# Reshaping an antibody Fv against 4a-hydroxytetrahydrobiopterin dehydratase

The target is 4a-hydroxytetrahydrobiopterin dehydratase from Methanobacteriales, possibly one domain of it.

Target sequence: MSNTKLLNHEKIKKRASELENWTVSENHHLSGVFLFNDLASSMHFAVKVGKIAEEMHHDPDMSIGAGKVELIIFTKDVGGLTDLDFDFAKKVEDIIGLNSKS

Starting antibody, heavy chain then light chain, each numbered sequentially from its first residue: VH: QVQLKQSGPGLVQPGGSLSITCTVSGFPRTDLSVHWVRQSPGKGLEWLGVIWGIRDTRYNTPFTSRLSINKDNSKSQVFFKMNSLQSNDTAIYYCARPDGDDYGAFAYWGQGTLVTVSA VL: DIQMTQSPVILSVSPGERVSFSCRASQSVDTELHWYQQRTNGSPRLLIKYATELESGIPSRFSGSGSGTDFTLSINSVESEDIADYYCQQSDQHPFTFGAGTKLELK

Predicted complex (target, then binder):
Amino acid sequence: MSNTKLLNHEKIKKRASELENWTVSENHHLSGVFLFNDLASSMHFAVKVGKIAEEMHHDPDMSIGAGKVELIIFTKDVGGLTDLDFDFAKKVEDIIGLNSKS
Amino acid sequence: QVQLKQSGPGLVQPGGSLSITCTVSGFPRTDLSVHWVRQSPGKGLEWLGVIWGIRDTRYNTPFTSRLSINKDNSKSQVFFKMNSLQSNDTAIYYCARPDGDDYGAFAYWGQGTLVTVSA
Amino acid sequence: DIQMTQSPVILSVSPGERVSFSCRASQSVDTELHWYQQRTNGSPRLLIKYATELESGIPSRFSGSGSGTDFTLSINSVESEDIADYYCQQSDQHPFTFGAGTKLELK
């Protein structure tokens, strides 16, 4: 409940700094582009994203191509970004291990 | 130069419909958000709604049943339509938008469209 | 909805005087508060964004201060071209809301 409150500009900037692979667009939605070698890898990733979406009861728009998956997420009921959107984005980053840069 | 140009003034009969086109030029990305604000003697400046680049929309609650905002990215145009106008809808209608990553701070405004609802 | 209350309704000053405009929000809007100038027959013009940030191209005699619920726009030394109506607007939550404005006049 508290994680579905509309975030203002300052709070969005703070939460965005916690992510590496997502872009905040128009202070309204998060966009992510994830690259893969082939369609099979893209589909495998998309299925994992779908499981996160079901668990959180929060769905992205997905565009799936042979070498990439594009995701857009926001909270439509409040007309923008909430903590739920950023929590979702972080879980997606954890799928692909992009947070491990050694 | 960034410019928002609006279609010209309108005279509307009670119960009629209003359509305004806002043409956006001079932005690096012409698919960005546009907000609508009106100004009337009775209520002053009043935010009506927004359409974002991904075509999501949000309307101020009193207008949800009679307002629709659409866009044509290929022509850099945003279309404002409001139905069931009454005399208290007489106002100057503006399209407006933020600069860059700003949120809700309207750096760019159209010239305004005077709409008069005849008594 | 967040109500924005501006005071006074009219400010009458002589050229060169300092003037301040008050805006009060009915609940905290953090720093999501913006100021506009509107001259007769003109569209609103953004002066200050996020309470204190001067918009590009706006003269440095304009400044803003405040956070939370109480905000001030100031003009160091009023010039004749500053005659206009001044509005505050919050963007902390939808719907965005505006104050009723303060009219600046020269004596």

The structures, contacts and effects on binding described here all come from computation; they are presumably reasonable guesses by a structure prediction model, and none has been measured.

## Heavy-chain CDR-H2 and CDR-H1

The first mutant carried one edit to the starting design, which served as the first parent: heavy-chain D56H, in CDR-H2. It was computed to be strongly unfavorable. In the parent, heavy-chain D56 formed a salt bridge with the target's K76, hydrogen-bonded to the target's H28, and packed against H28 and F74. With histidine there, the model found no placement it could trust, so no new contacts can be read. A likely reason is charge: aspartate is negative and suits the positive K76, whereas histidine is neutral or positive. The parent was kept.

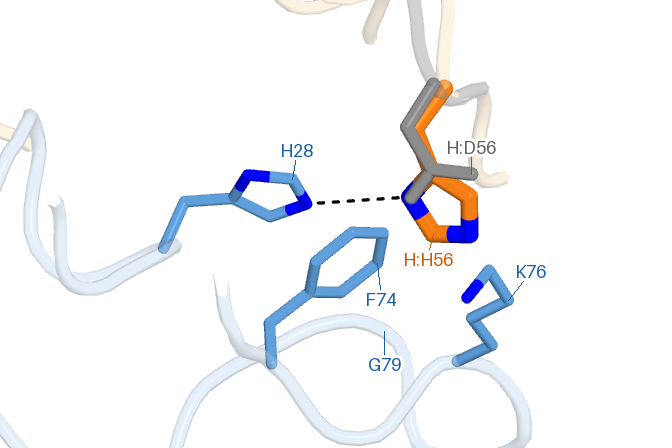
Heavy-chain D56H, with the old side chain in gray, the new one in orange and the target's H28, F74, K76 and G79 in blue. The close-ups each come from a single predicted structure, whose polar contacts are dashed; the discussion ignores those that don't recur across predictions.

The second mutant tested heavy-chain L32F, in CDR-H1. This edit was computed to be neutral, so L32 stayed in the parent. Heavy-chain L32 had packed against the target's E26, while F32 made only marginal contact with it. Elsewhere, heavy-chain D56 gained packing against K76. Both leucine and phenylalanine are sizeable and hydrophobic, which may be why the exchange cost little in the prediction.

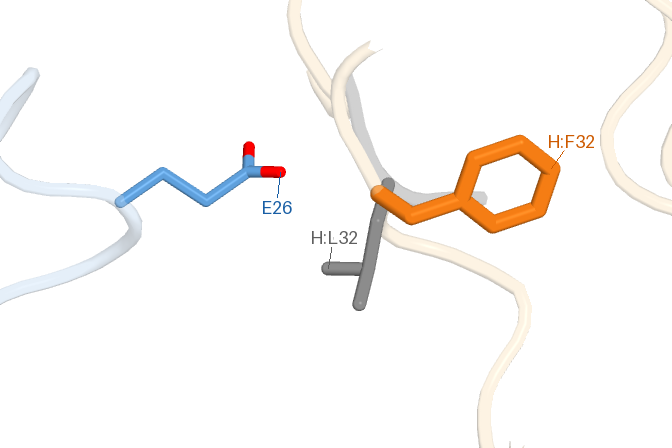
Heavy-chain L32F beside the target's E26.

## Heavy-chain W52 and light-chain E32

The third mutant combined heavy-chain W52S, in CDR-H2, with light-chain E32N, in CDR-L1. Together they were computed to be unfavorable, and neither was carried forward. Heavy-chain W52 had packed against the target's E26, H28 and G79; S52 kept only H28. Light-chain E32 had packed against N8 and H9 and hydrogen-bonded to the backbone of H9, but N32 had only a slight contact with N8.

The disturbance spread further. Heavy-chain D56 lost its hydrogen bond and packing to H28 and its salt bridge with K76. New salt bridges appeared, from heavy-chain R97 to E26 and from light-chain D30 and D92 to the target's K5, but they evidently did not compensate in the prediction. Serine is far smaller than tryptophan, which probably contributed, though the pair cannot be split into separate effects.

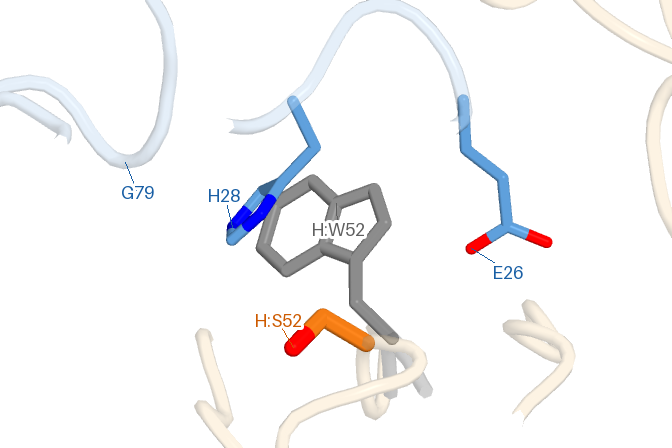
Heavy-chain W52S with the target's E26, H28 and G79.

## Heavy-chain position 56

The fourth mutant returned to this CDR-H2 position with the single edit D56N. It was computed to be strongly unfavorable, and D56 was retained. The parent's aspartate still had its salt bridge with the target's K76 and its contacts with H28 and F74. For the mutant, the model again gave no dependable arrangement. This is an instructive comparison, because asparagine is nearly the same size as aspartate and is also polar. What it lacks is the negative charge, so the loss of charge pairing with K76 is the likeliest explanation.

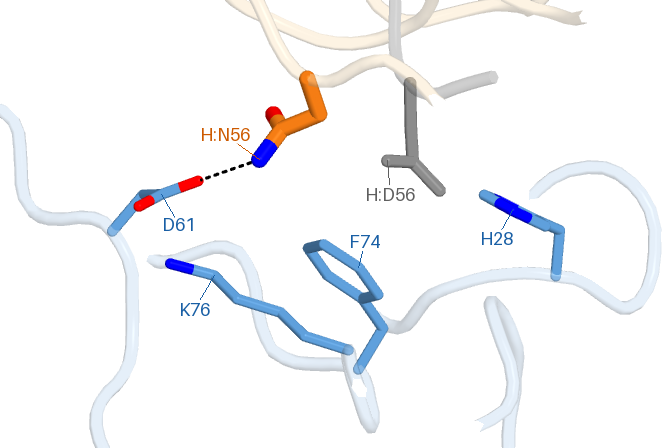
Heavy-chain D56N with the target's H28, D61, F74 and K76.

The fifth mutant paired heavy-chain P28S, in CDR-H1, with heavy-chain D56Y. The combination was computed to be unfavorable, and the parent was unchanged. Position 28 had no steady contact with the target either before or after. Y56 did find partners: it hydrogen-bonded to the target's D61 and packed against D61, F74 and K76. Yet the salt bridge with K76 and the contacts with H28 were gone. So were the backbone hydrogen bond from heavy-chain G53 to E26, the packing of heavy-chain I54 on H28, and the hydrogen bond from light-chain E32 to the backbone of H9. Tyrosine offers size and aromaticity but no negative charge for K76, which may explain much of the loss, although P28S was never tested alone.

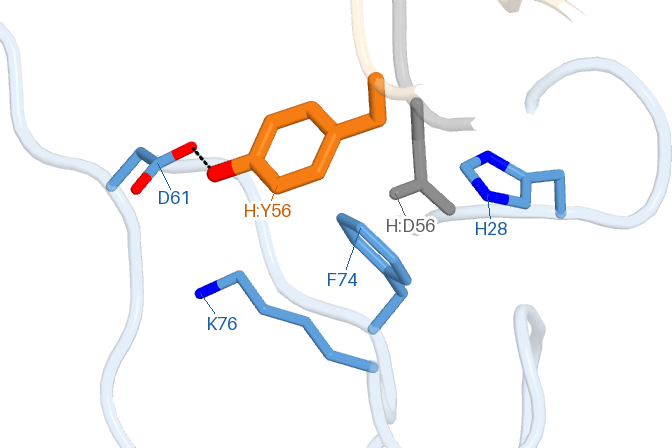
Heavy-chain D56Y with the target's H28, D61, F74 and K76.

## CDR-H2 and CDR-H1 around the target's E26

The sixth mutant carried heavy-chain G53A, in CDR-H2. It was computed to be favorable, and A53 became part of the parent. In both versions, the backbone of residue 53 hydrogen-bonded to the target's E26. The edit adds only a small methyl group, and no contact was recorded as changing, so the contacts do not explain the predicted gain. They do show that alanine fits here without disturbing the bond to E26.

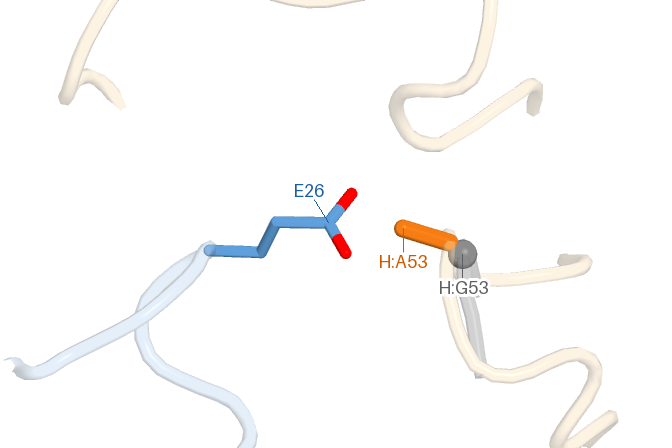
Heavy-chain G53A beside the target's E26.

The seventh mutant joined heavy-chain S33T, in CDR-H1, to heavy-chain D56G. The pair was computed to be strongly unfavorable, and both edits were dropped. S33 had hydrogen-bonded to the target's E26 through both its backbone and its side chain. D56 had held its salt bridge with K76, its hydrogen bond to H28, and packing against H28, F74 and K76. The model could not place the mutant with confidence. Glycine has no side chain with which to replace aspartate's charge, a probable cause of the collapse, but the share due to S33T remains unknown.

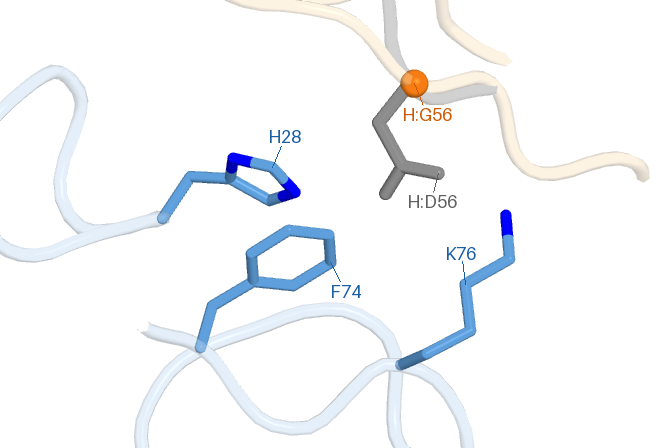
Heavy-chain D56G laid onto the earlier design's pose, with the target's H28, F74 and K76.

The eighth mutant tested heavy-chain L32V. It was computed to be unfavorable, so L32 remained. The parent's leucine packed against the target's E26, whereas V32 only grazed it, and the nearby backbone hydrogen bond from heavy-chain A53 to E26 disappeared. Valine is hydrophobic like leucine but smaller, and that lost reach may matter here.

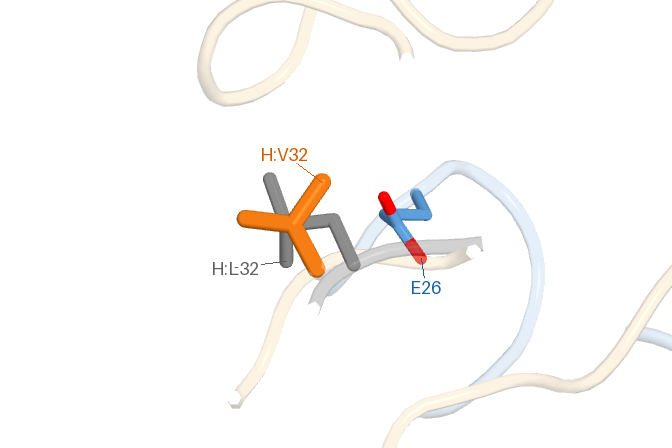
Heavy-chain L32V beside the target's E26.

## Heavy-chain position 58, beside V78 and G79

The ninth mutant carried heavy-chain R58Y, at the end of CDR-H2. The edit was computed to be favorable, and Y58 joined A53 in the parent. Both arginine and tyrosine packed against the target's V78 and G79. The recorded changes lay elsewhere: light-chain H94 gained packing against L6 and a hydrogen bond to the backbone of V78, while the side chain of heavy-chain S33 lost its hydrogen bond to E26. Tyrosine's uncharged aromatic ring may suit the hydrophobic V78 better than arginine's charge does.

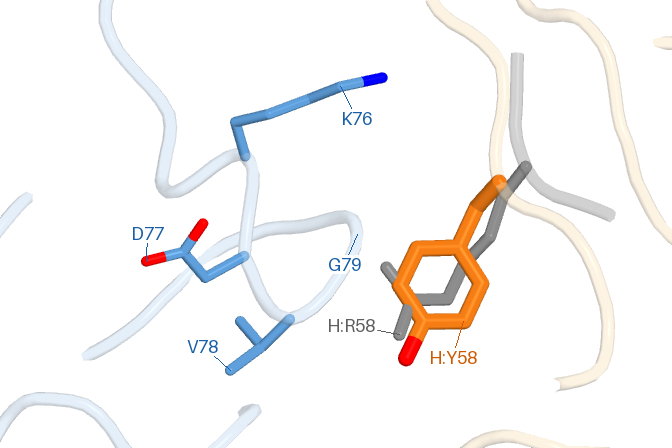
Heavy-chain R58Y with the target's K76, D77, V78 and G79.

## Heavy-chain position 52

The tenth mutant tested heavy-chain W52R. It was computed to be unfavorable, and W52 was kept. Tryptophan had packed against the target's E26, H28 and G79; arginine held on to E26 and H28 but not G79. Light-chain E32 also lost a hydrogen bond to the backbone of E10. Arginine's positive charge might have been expected to suit the negative E26, but it did not rescue the prediction. The loss of the aromatic ring is a plausible reason.

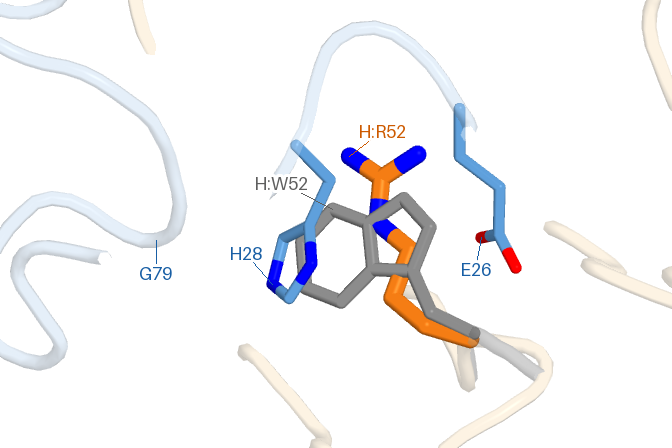
Heavy-chain W52R with the target's E26, H28 and G79.

The eleventh mutant placed histidine at the same position, W52H. This edit was computed to be neutral, and the parent kept its tryptophan. H52 also lost G79 while still packing against E26 and H28, and it added a hydrogen bond to E26. Histidine is smaller than tryptophan but still aromatic, and it is polar enough to form that bond, which may have offset the lost packing.

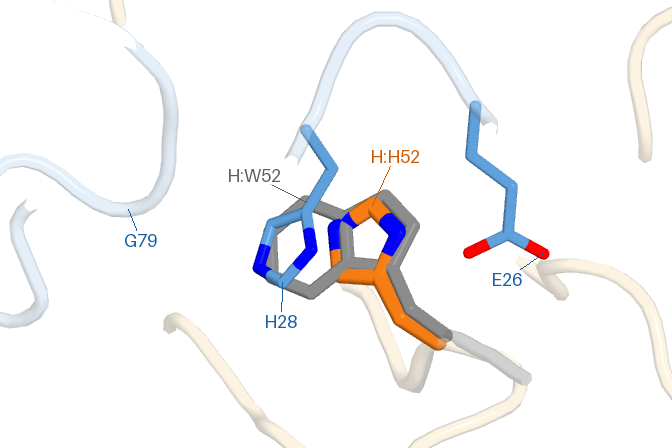
Heavy-chain W52H with the target's E26, H28 and G79.

## CDR-H1 positions 32 and 33

The twelfth mutant carried heavy-chain L32T. It was computed to be unfavorable, and L32 stayed. Its packing against the target's E26 shrank to a faint contact with T32. Threonine is both smaller and more polar than leucine, so it is probably a poorer packing partner.

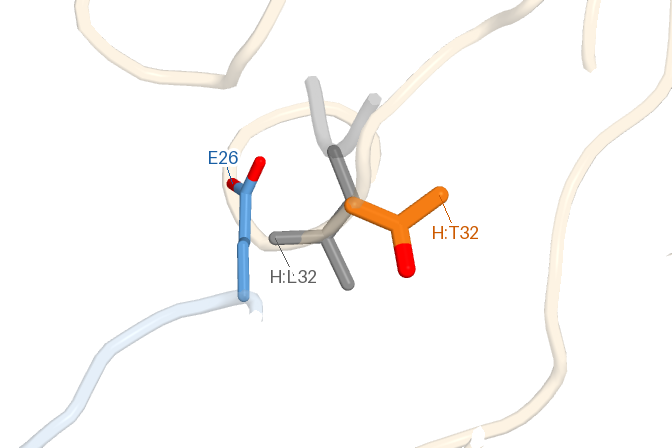
Heavy-chain L32T beside the target's E26.

The thirteenth mutant tested heavy-chain S33Y. It was computed to be unfavorable, so S33 was retained. The parent's S33 made a backbone hydrogen bond to the target's E26; Y33 packed against E26 instead. Around it, heavy-chain L32 lost its packing on E26, and light-chain D30 lost its salt bridge with the target's K11. Heavy-chain D31 now lay close to E26, and repulsion between these two negative charges is a likely part of the penalty.

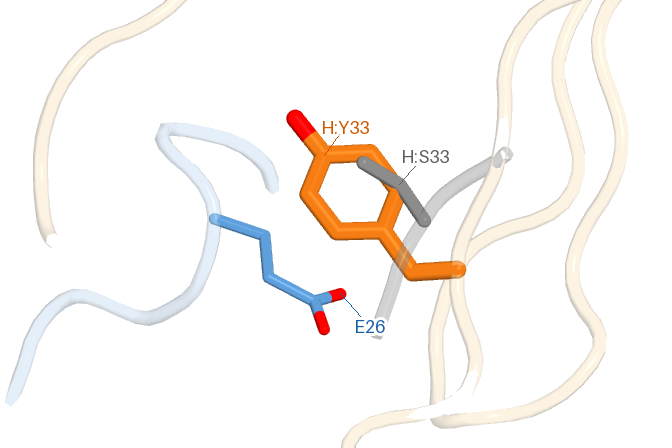
Heavy-chain S33Y beside the target's E26.

## CDR-H1 position 33 and CDR-H3 position 103

The fourteenth mutant combined heavy-chain S33N with heavy-chain Y103D, in CDR-H3. Together they were computed to be favorable, and both entered the parent alongside A53 and Y58. N33 kept the backbone hydrogen bond to the target's E26 and added one from its side chain. Y103 had packed against N27, whereas D103 made only passing contact with E26 and N27. Its neighbor, heavy-chain D101, gained packing against S25 and E26 and a hydrogen bond to the backbone of E26. Asparagine's polar side chain offers a reasonable explanation for the extra bond at position 33, but the predicted gain belongs to the pair.

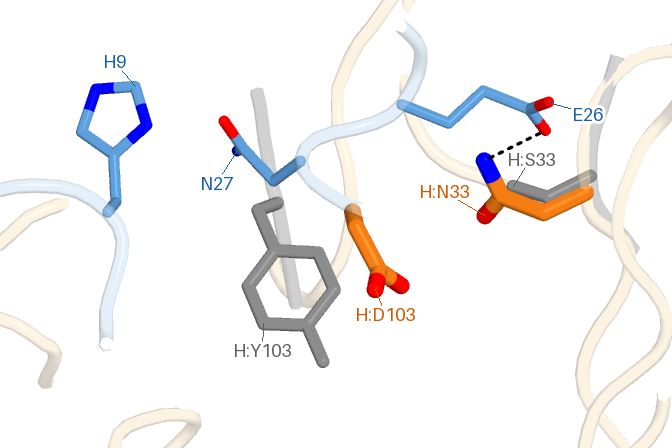
Heavy-chain S33N and Y103D with the target's H9, E26 and N27.

The fifteenth mutant paired heavy-chain D103Y with light-chain D92T, in CDR-L3. The combination was computed to be unfavorable, and D103 and D92 both stayed. Y103 regained packing against the target's N27, and heavy-chain Y58 gained a hydrogen bond to the backbone of D77. Against this, light-chain D92 had hydrogen-bonded to N8, while T92 merely brushed L6. Heavy-chain D101 lost its packing on S25 and its hydrogen bond to the backbone of E26, and heavy-chain I54 lost its packing on F74. These losses may outweigh the gains, but the two edits cannot be judged separately.

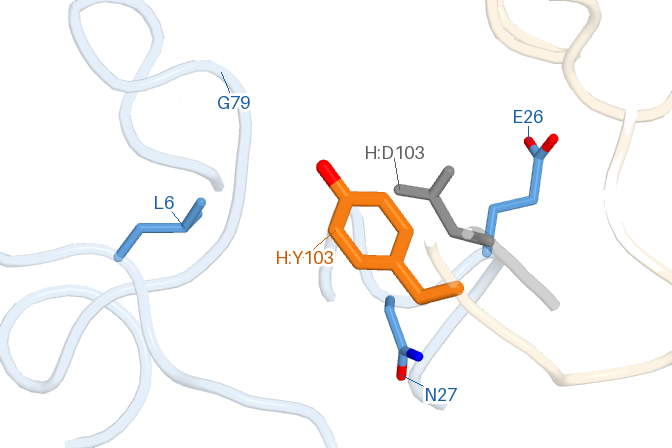
Heavy-chain D103Y with the target's L6, E26, N27 and G79.

## Heavy-chain position 53

The sixteenth mutant tested heavy-chain A53L. It was computed to be unfavorable, and A53 was kept. The backbone hydrogen bond to the target's E26 survived, and heavy-chain D103 gained packing against N27. However, heavy-chain D101 lost all its contacts with S25 and E26. Leucine is much bulkier than alanine, and that extra size may have disturbed the neighboring CDR-H3 loop.

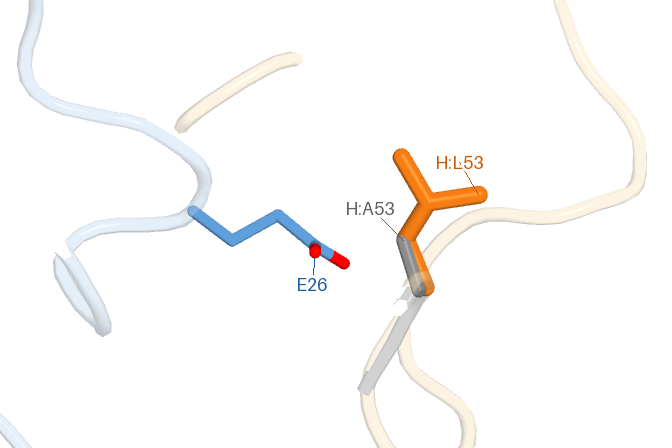
Heavy-chain A53L beside the target's E26.

## The resulting design

The overall best was the fourteenth mutant, which carries heavy-chain S33N, G53A, R58Y and Y103D. Relative to the starting design, it was computed to be strongly favorable, with a confidently predicted interface.

Final antibody, heavy chain then light chain: VH: QVQLKQSGPGLVQPGGSLSITCTVSGFPRTDLNVHWVRQSPGKGLEWLGVIWAIRDTYYNTPFTSRLSINKDNSKSQVFFKMNSLQSNDTAIYYCARPDGDDDGAFAYWGQGTLVTVSA VL: DIQMTQSPVILSVSPGERVSFSCRASQSVDTELHWYQQRTNGSPRLLIKYATELESGIPSRFSGSGSGTDFTLSINSVESEDIADYYCQQSDQHPFTFGAGTKLELK

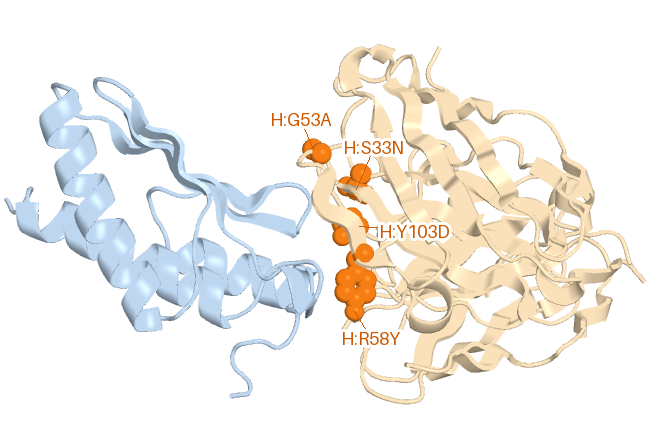
The whole final complex, with the target in pale blue, the antibody in pale orange and the side chains that differ from the start as orange spheres.

## What this target wants from a binder

The predictions favor, above all, a negative charge at heavy-chain position 56, facing the target's K76 and H28. Histidine and asparagine each failed there as single edits, and tyrosine and glycine failed within pairs. Neither similar size nor an aromatic ring made up for the missing charge.

Around the target's E26, they favor a sizeable hydrophobic residue at heavy-chain position 32: phenylalanine was tolerated, but valine and threonine were not. Position 52 favors an aromatic side chain. Tryptophan and histidine were predicted to be equivalent, arginine was worse, and serine was worse in a pair. Position 53 favors something small, with alanine ahead of both glycine and leucine.

Position 33 seems to favor a compact polar residue that can bond to E26. Tyrosine was unfavorable there, while asparagine's support and threonine's failure both came from pairs. Aspartate at position 103 is likewise supported only by paired edits. At position 58, tyrosine was preferred to arginine beside V78 and G79.

On the light chain, D30, E32 and D92 reach the target's N8 and H9, with Y50 also packing on H9, and H94 meets L6, V78 and G79. Keeping E32 and D92 is the cautious choice, since each was changed only alongside a heavy-chain edit. The main things to avoid are losing the charge at position 56, shrinking position 32, and crowding position 53.